Editing a nanobody against arsenate reductase

The target was arsenate reductase from Pseudidiomarina: MVVNTSQPILYGIPNCDTVKKAERWLNQHGIAYSFHDIRKQPLSKEQWQALVTLVGSEAIINKRSTSWRGLSESEQQLASSEAVVNLLQLHPTLMKRPLVTPIAATKPETFVIGFKEAVWAQEFQTA

The starting nanobody, numbered sequentially rather than by an antibody scheme: QVQLQESGGGLVQAGGSLRLSCAASGSISGNFIMGWYRQAPGKQRELVAVIVSKYTEYADSVKGRFTISRDNAKNTVYLQMDSLRPEDTAVYYCNAIDFLRPLLEYWGQGTQVTVSS

In silico complex, binder last:
Amino acid sequence: MVVNTSQPILYGIPNCDTVKKAERWLNQHGIAYSFHDIRKQPLSKEQWQALVTLVGSEAIINKRSTSWRGLSESEQQLASSEAVVNLLQLHPTLMKRPLVTPIAATKPETFVIGFKEAVWAQEFQTA
Amino acid sequence: QVQLQESGGGLVQAGGSLRLSCAASGSISGNFIMGWYRQAPGKQRELVAVIVSKYTEYADSVKGRFTISRDNAKNTVYLQMDSLRPEDTAVYYCNAIDFLRPLLEYWGQGTQVTVSS
């Protein structure tokens, strides 16, 4: 089984302050990871669906973003996971950043989203 | 490398049931998101159901009628389709995405489901 050589993927956008804080924290704690730039390497609809299913439609969306404020009232209802996936394809900056998954290669369902030091310390310690 | 093989499609009357299976070969041991998608003639491919670990999502049009499940020991994902309607007629595709490498997607060849009125 080769999964033990895989490392967490951090999904984000370079030059985002929260992403930079998260990367610093990961480096300081010796946690290896791969960075995935969701603008330069867009995810497919199916790949977005996988992340939305893992994280949850409400939890994955950054409602404080400029992209959120630009959405119509009907779009802001987040009526289905498919609707959320379609929005993320058009506006990847709607994703709450960063998303890191998996936390451990042997636990593929684990993730953290948005940098919160206390939460990350607990999740990476118990992983 | 993962290969996906669907089975269980066929012709069924409205109100009937079918169980689709998708057997995976290779290293598919829970690191993959598994899903079912369908494409009717003249329409775009659409989500039916997806399973990530213990979490599932369904298209609104199939909620309450379809159930996705996974047997990790057999490397197989299933779609139980109940209360079938003619609008469920489509080619059904199994999809797998390597959760550790989200740019690696695998698709089956598809299995035809035809629901007669």

All structures and binding outcomes here were predicted by computation, not measured.

1. Ile33Lys, Asn95Gln and Glu105Asp came first. In CDR1, Ile33 had packed on the target's Ala50; in CDR3, Asn95 had grazed its Glu46 and Glu105 had hydrogen-bonded to its Ser44. The predicted change in binding was a large decrease. No reliable pose emerged to explain it, though lysine may suit a nonpolar contact poorly. The starting design remained the running best.

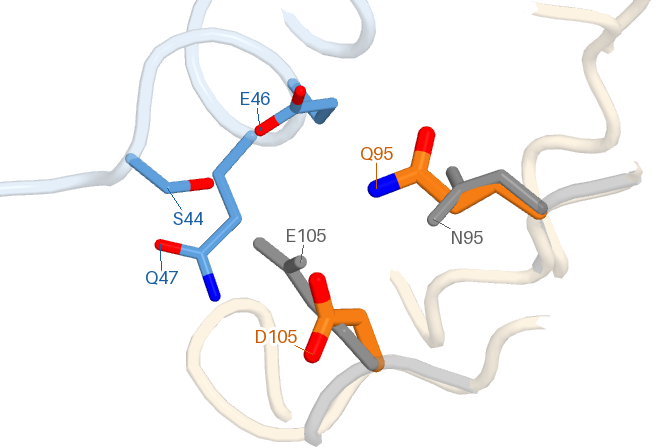
Glu105Asp and Asn95Gln, laid onto the earlier pose near target Ser44, Glu46 and Gln47, with old side chains gray, new ones orange and target residues blue. Each close-up shows one of several predicted models, with close polar atoms joined by dashes; the text goes by what most predictions agree on, which may be fewer bonds.

2. Thr56Ile changed a CDR2 residue that had brushed target Thr53, and Phe99Leu a CDR3 residue resting on target Leu54 and Pro108. Together they were predicted to improve binding greatly, and became the running best. Ile56 made no lasting contact, Leu99 kept Pro108, and framework Arg45 gained a salt bridge to target Glu46. The smaller leucine may have let the binder settle better.

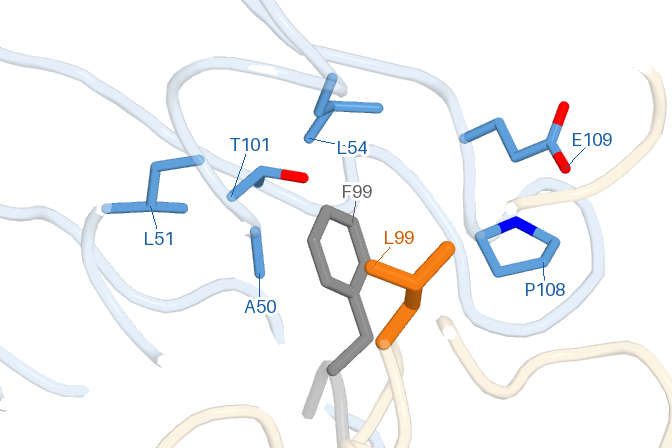
Phe99Leu among target Leu51, Leu54, Pro108 and Glu109.

3. Ile56Thr reverted a residue with no stable contact, while Leu104Glu replaced a CDR3 residue skimming target Gln47. The computed call was no real difference, and design 2 stayed. Neither new residue engaged the target appreciably. This hinted that Phe99Leu had mattered more than Thr56Ile.

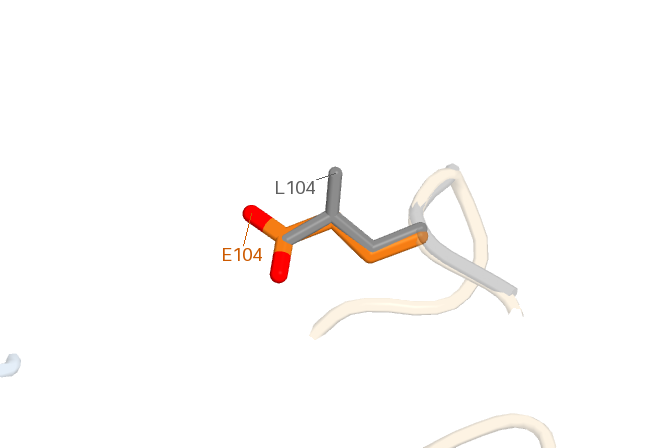
Leu104Glu, with no target residue close enough to draw.

4. Tyr55Lys and Glu57Asp both lay in CDR2. Tyr55 had held no consistent contact, whereas Glu57 had hydrogen-bonded to target Gln49, Thr53 and Ser81. The variant was predicted to bind more strongly and became the running best. Lys55 packed on target Leu54 and hydrogen-bonded to its backbone, while Asp57 kept the Thr53 bond and packed on Ser81. Lysine's long stem and terminal amine may have added a useful anchor.

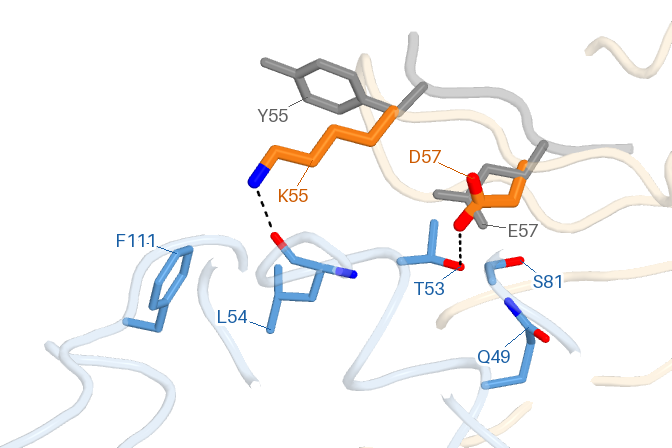
Glu57Asp and Tyr55Lys beside target Gln49, Thr53, Leu54 and Ser81.

5. Val50Ala shortened a CDR2 side chain lying against target Gln49 and Thr53, and Leu100Pro replaced a CDR3 residue touching target Ser6. Predicted binding decreased, leaving design 4 in place. Pro100 still met Ser6, but Ala50 scarcely reached its partners. Lost packing was a plausible cause, although proline could also have constrained the loop.

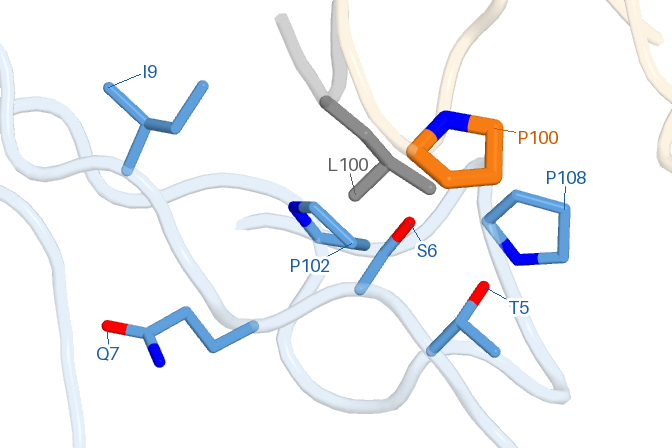
Leu100Pro near target Ser6, Pro102 and Pro108.

6. Leu104Val was paired with Glu105Asp. Leu104 had grazed target Gln47, and Glu105 had packed on that residue and hydrogen-bonded to target Ser44. The pair had essentially no predicted effect, so design 4 stayed. Val104 remained marginal, while Asp105 lost both contacts and still lay near the like-charged target Glu46. The Ser44 bond thus seemed dispensable, pointing to the other edits for design 1's loss.

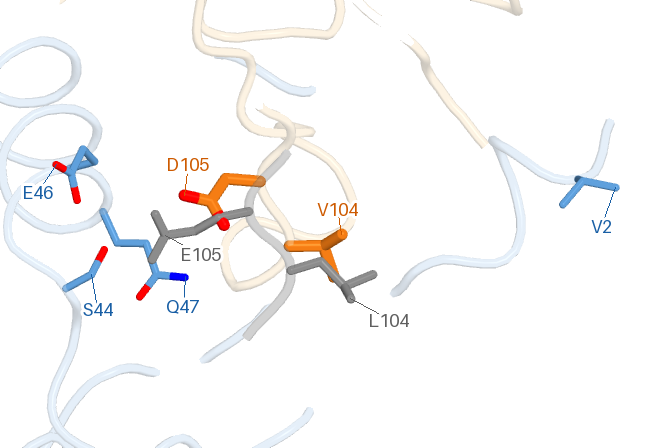
Glu105Asp and Leu104Val near target Ser44, Glu46 and Gln47.

7. Lys55Arg and Asp57Gly altered the CDR2 residues that had held target Leu54, Thr53 and Ser81. The computed call was worse, and neither was kept. Arg55 reproduced lysine's contacts, but Gly57 only brushed Thr53. Removing the side chain that had both packed and hydrogen-bonded there was the likelier cause.

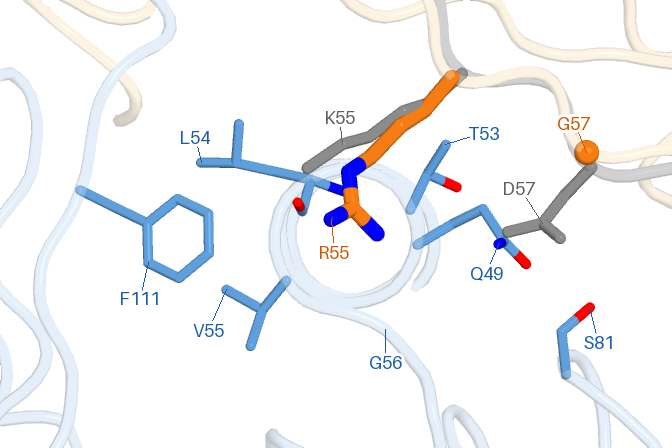
Lys55Arg and Asp57Gly beside target Thr53, Leu54 and Ser81.

8. Ser53Gly in CDR2 and Leu104Arg in CDR3 replaced residues in faint contact with target Glu109 and Gln47, respectively. This variant was expected to bind more strongly and became the running best. The Gly53 backbone hydrogen-bonded to Glu109, and the binder's Ile97 gained packing on target Ala50; Arg104 found no regular partner. Glycine's flexibility may have helped, though the edits were not separated.

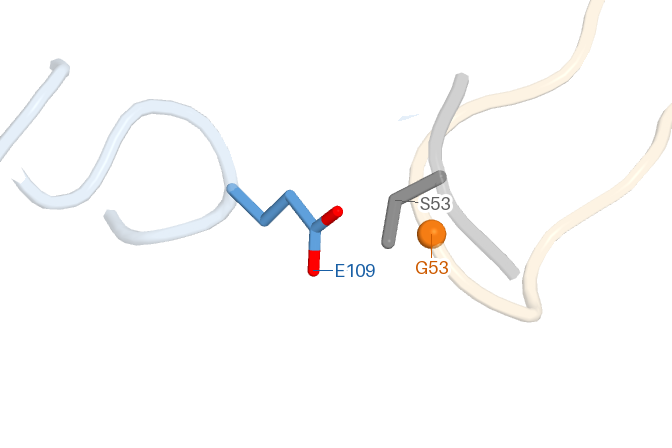
Ser53Gly next to target Glu109.

9. Gly53Gln, Ile97Arg and Glu105Pro came together. Gly53 and Glu105 had hydrogen-bonded to target Glu109 and Ser44, and Ile97 in CDR3 had packed on target Glu46, Gln47 and Ala50. Predicted binding fell sharply, so design 8 stayed. Both hydrogen bonds vanished, Arg97 lost Ala50, and the binder's Arg45 lost its salt bridge. A long charged side chain probably fitted poorly at 97, though proline may also have distorted CDR3.

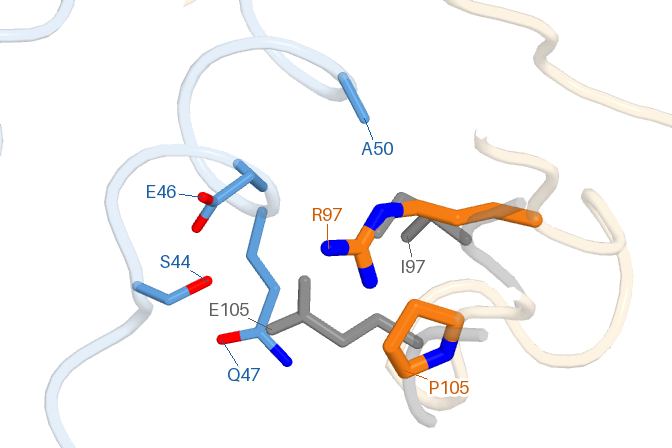
Ile97Arg and Glu105Pro near target Ser44, Glu46, Gln47 and Ala50.

10. Val50Ile enlarged the residue on target Gln49 and Thr53, while Arg101Lys replaced a CDR3 hydrogen-bond donor to target Ser34. In this binder they were predicted to impair binding, and were dropped. Ile50 additionally touched target Ala50, and Lys101 made no dependable contact. Since alanine at 50 had also accompanied a loss, valine may have been the best-fitting size.

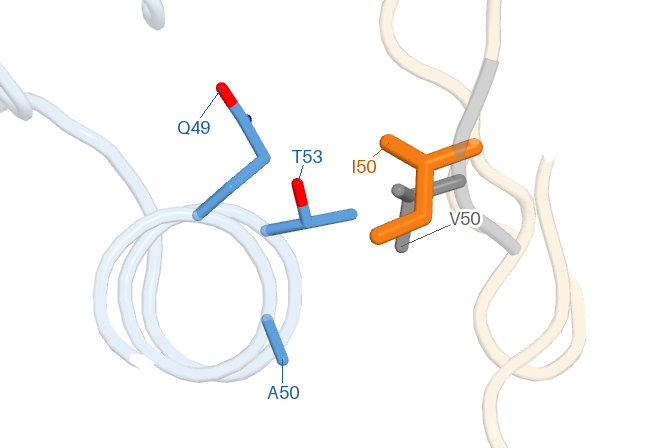
Val50Ile against target Gln49, Ala50 and Thr53.

11. Val50Ala returned with Asn95Arg and Leu99Ile. Val50 had packed on target Gln49 and Thr53, Asn95 had skimmed target Glu46, and Leu99 had rested on target Leu51. The computed call was much worse, and design 8 stayed. Ala50 kept only Thr53, Arg95 hydrogen-bonded to the Glu46 backbone, and Ile99 shifted to target Pro102. The binder's Arg45 salt bridge disappeared, so a bulky residue at 95 may have disturbed that region.

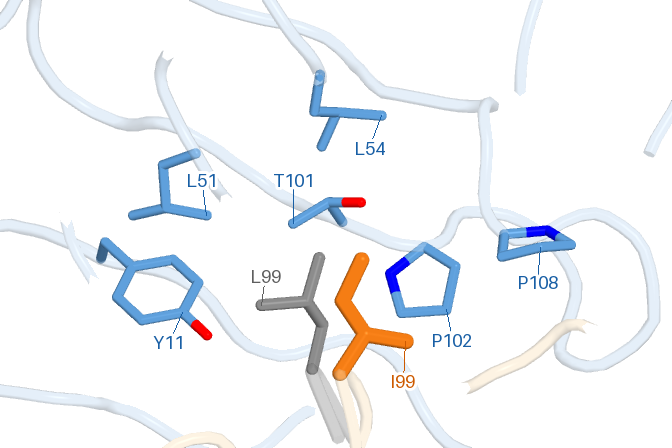
Leu99Ile among target Leu51, Leu54, Pro102 and Pro108.

12. Ser29Ala and Asn31Arg in CDR1 joined Pro102Gln in CDR3. Only Asn31 had made steady contact, with target Pro108. The variant was predicted to bind more strongly and became the running best. Ala29 stayed clear and Arg31 grazed target Pro108 and Glu109, while Gln102 packed on target Ile9 and hydrogen-bonded to His36. Glutamine's reach and polar tip offered the likeliest explanation, despite the loss of the Gly53 hydrogen bond.

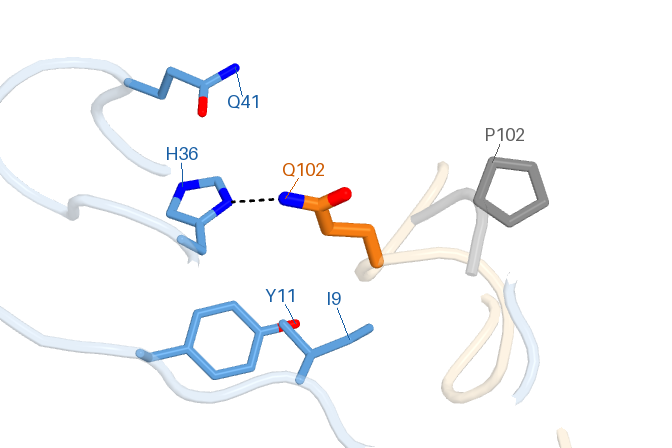
Pro102Gln near target Ile9, Tyr11 and His36, with the old binder laid onto the new pose.

13. Ile97Asp and Leu103Asn made two CDR3 side chains polar. Ile97 had packed on target Gln47 and Ala50; Leu103 had packed on target Tyr11, Gln47 and Leu51, with its backbone hydrogen-bonded to Gln47. The predicted change was a large decrease, leaving design 12 in place. Both replacements merely brushed Gln47. Short polar groups probably could not cover this largely nonpolar patch.

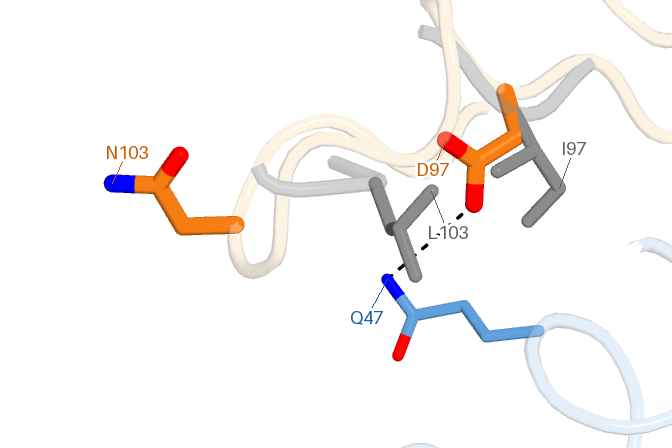
Leu103Asn and Ile97Asp near target Gln47, with the old binder laid onto the new pose.

14. Ile56Thr, Gln102Arg and Leu103Tyr followed. Ile56 had grazed target Thr53, Gln102 had engaged target Ile9 and His36, and Leu103 had packed on target Tyr11, Gln47 and Leu51. The edits were predicted to impair binding and were dropped. Thr56 stayed peripheral, Arg102 traded His36 for target Ser34, and Tyr103 kept Leu51 but packed on target Ala50 and Thr101 instead of Tyr11 and Gln47. The larger side chains may have fitted less well.

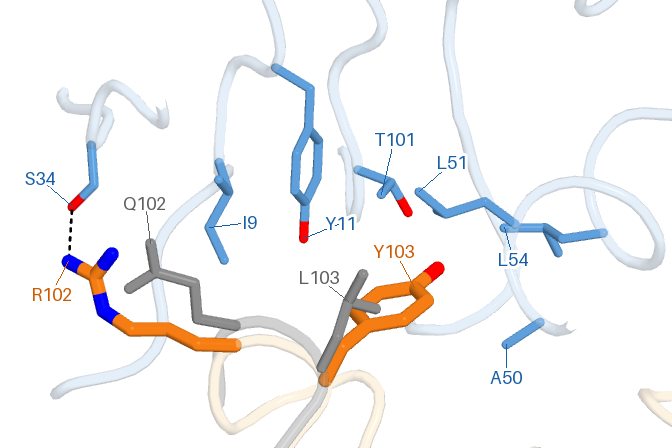
Leu103Tyr and Gln102Arg near target Ile9, Tyr11, Ser34 and Leu51.

15. Gly53Asn replaced a residue skimming target Glu109, and Arg101Phe one hydrogen-bonded to target Ser6. The computed call was about the same, so design 12 stayed. Asn53 only brushed Glu109, and Phe101 only brushed target Asn4. Arginine's hydrogen bond therefore looked expendable, which made Val50Ile the stronger suspect in design 10.

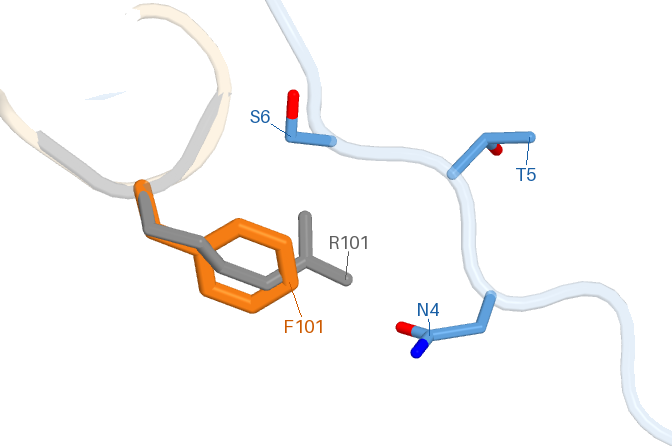
Arg101Phe near target Asn4, Thr5 and Ser6.

Design 12 was the overall best, with a confident modelled interface and far better predicted binding than the start: QVQLQESGGGLVQAGGSLRLSCAASGSIAGRFIMGWYRQAPGKQRELVAVIVGKKIDYADSVKGRFTISRDNAKNTVYLQMDSLRPEDTAVYYCNAIDLLRQLREYWGQGTQVTVSS

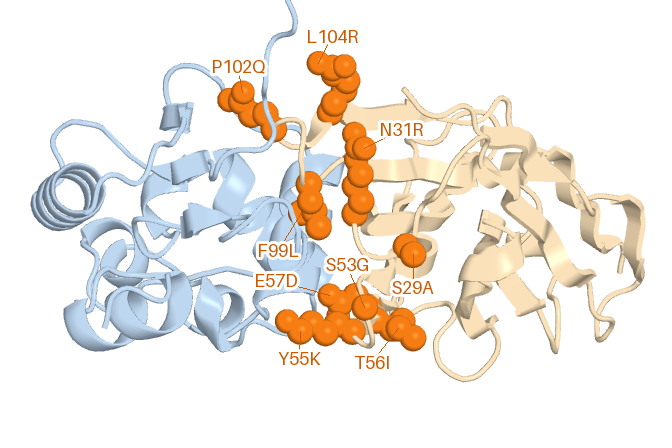
The final complex, with the target pale blue, the binder pale orange and side chains that differ from the start shown as orange spheres.

Because edits always came in groups, each preference was an inference. The predictions favored covering the target's helix from Glu46 to Leu54 with aliphatic side chains: Ile33 and Ile97 on Ala50, Val50 on Gln49 and Thr53, and Leu103 on Leu51 and nearby Tyr11. Leu99 suited the neighboring target Pro108.

Around that core, they favored polar residues able to both pack and hydrogen-bond: Lys55 at target Leu54, an acidic residue at 57 facing target Thr53, and Gln102 at target Ile9 and His36. Framework Arg45 complemented target Glu46. Binder positions 56, 101 and 104 appeared tolerant.

The predictions counselled against charged or polar replacements at binder positions 33, 97 and 103, resizing Val50, enlarging Asn95, and removing the side chain at 57.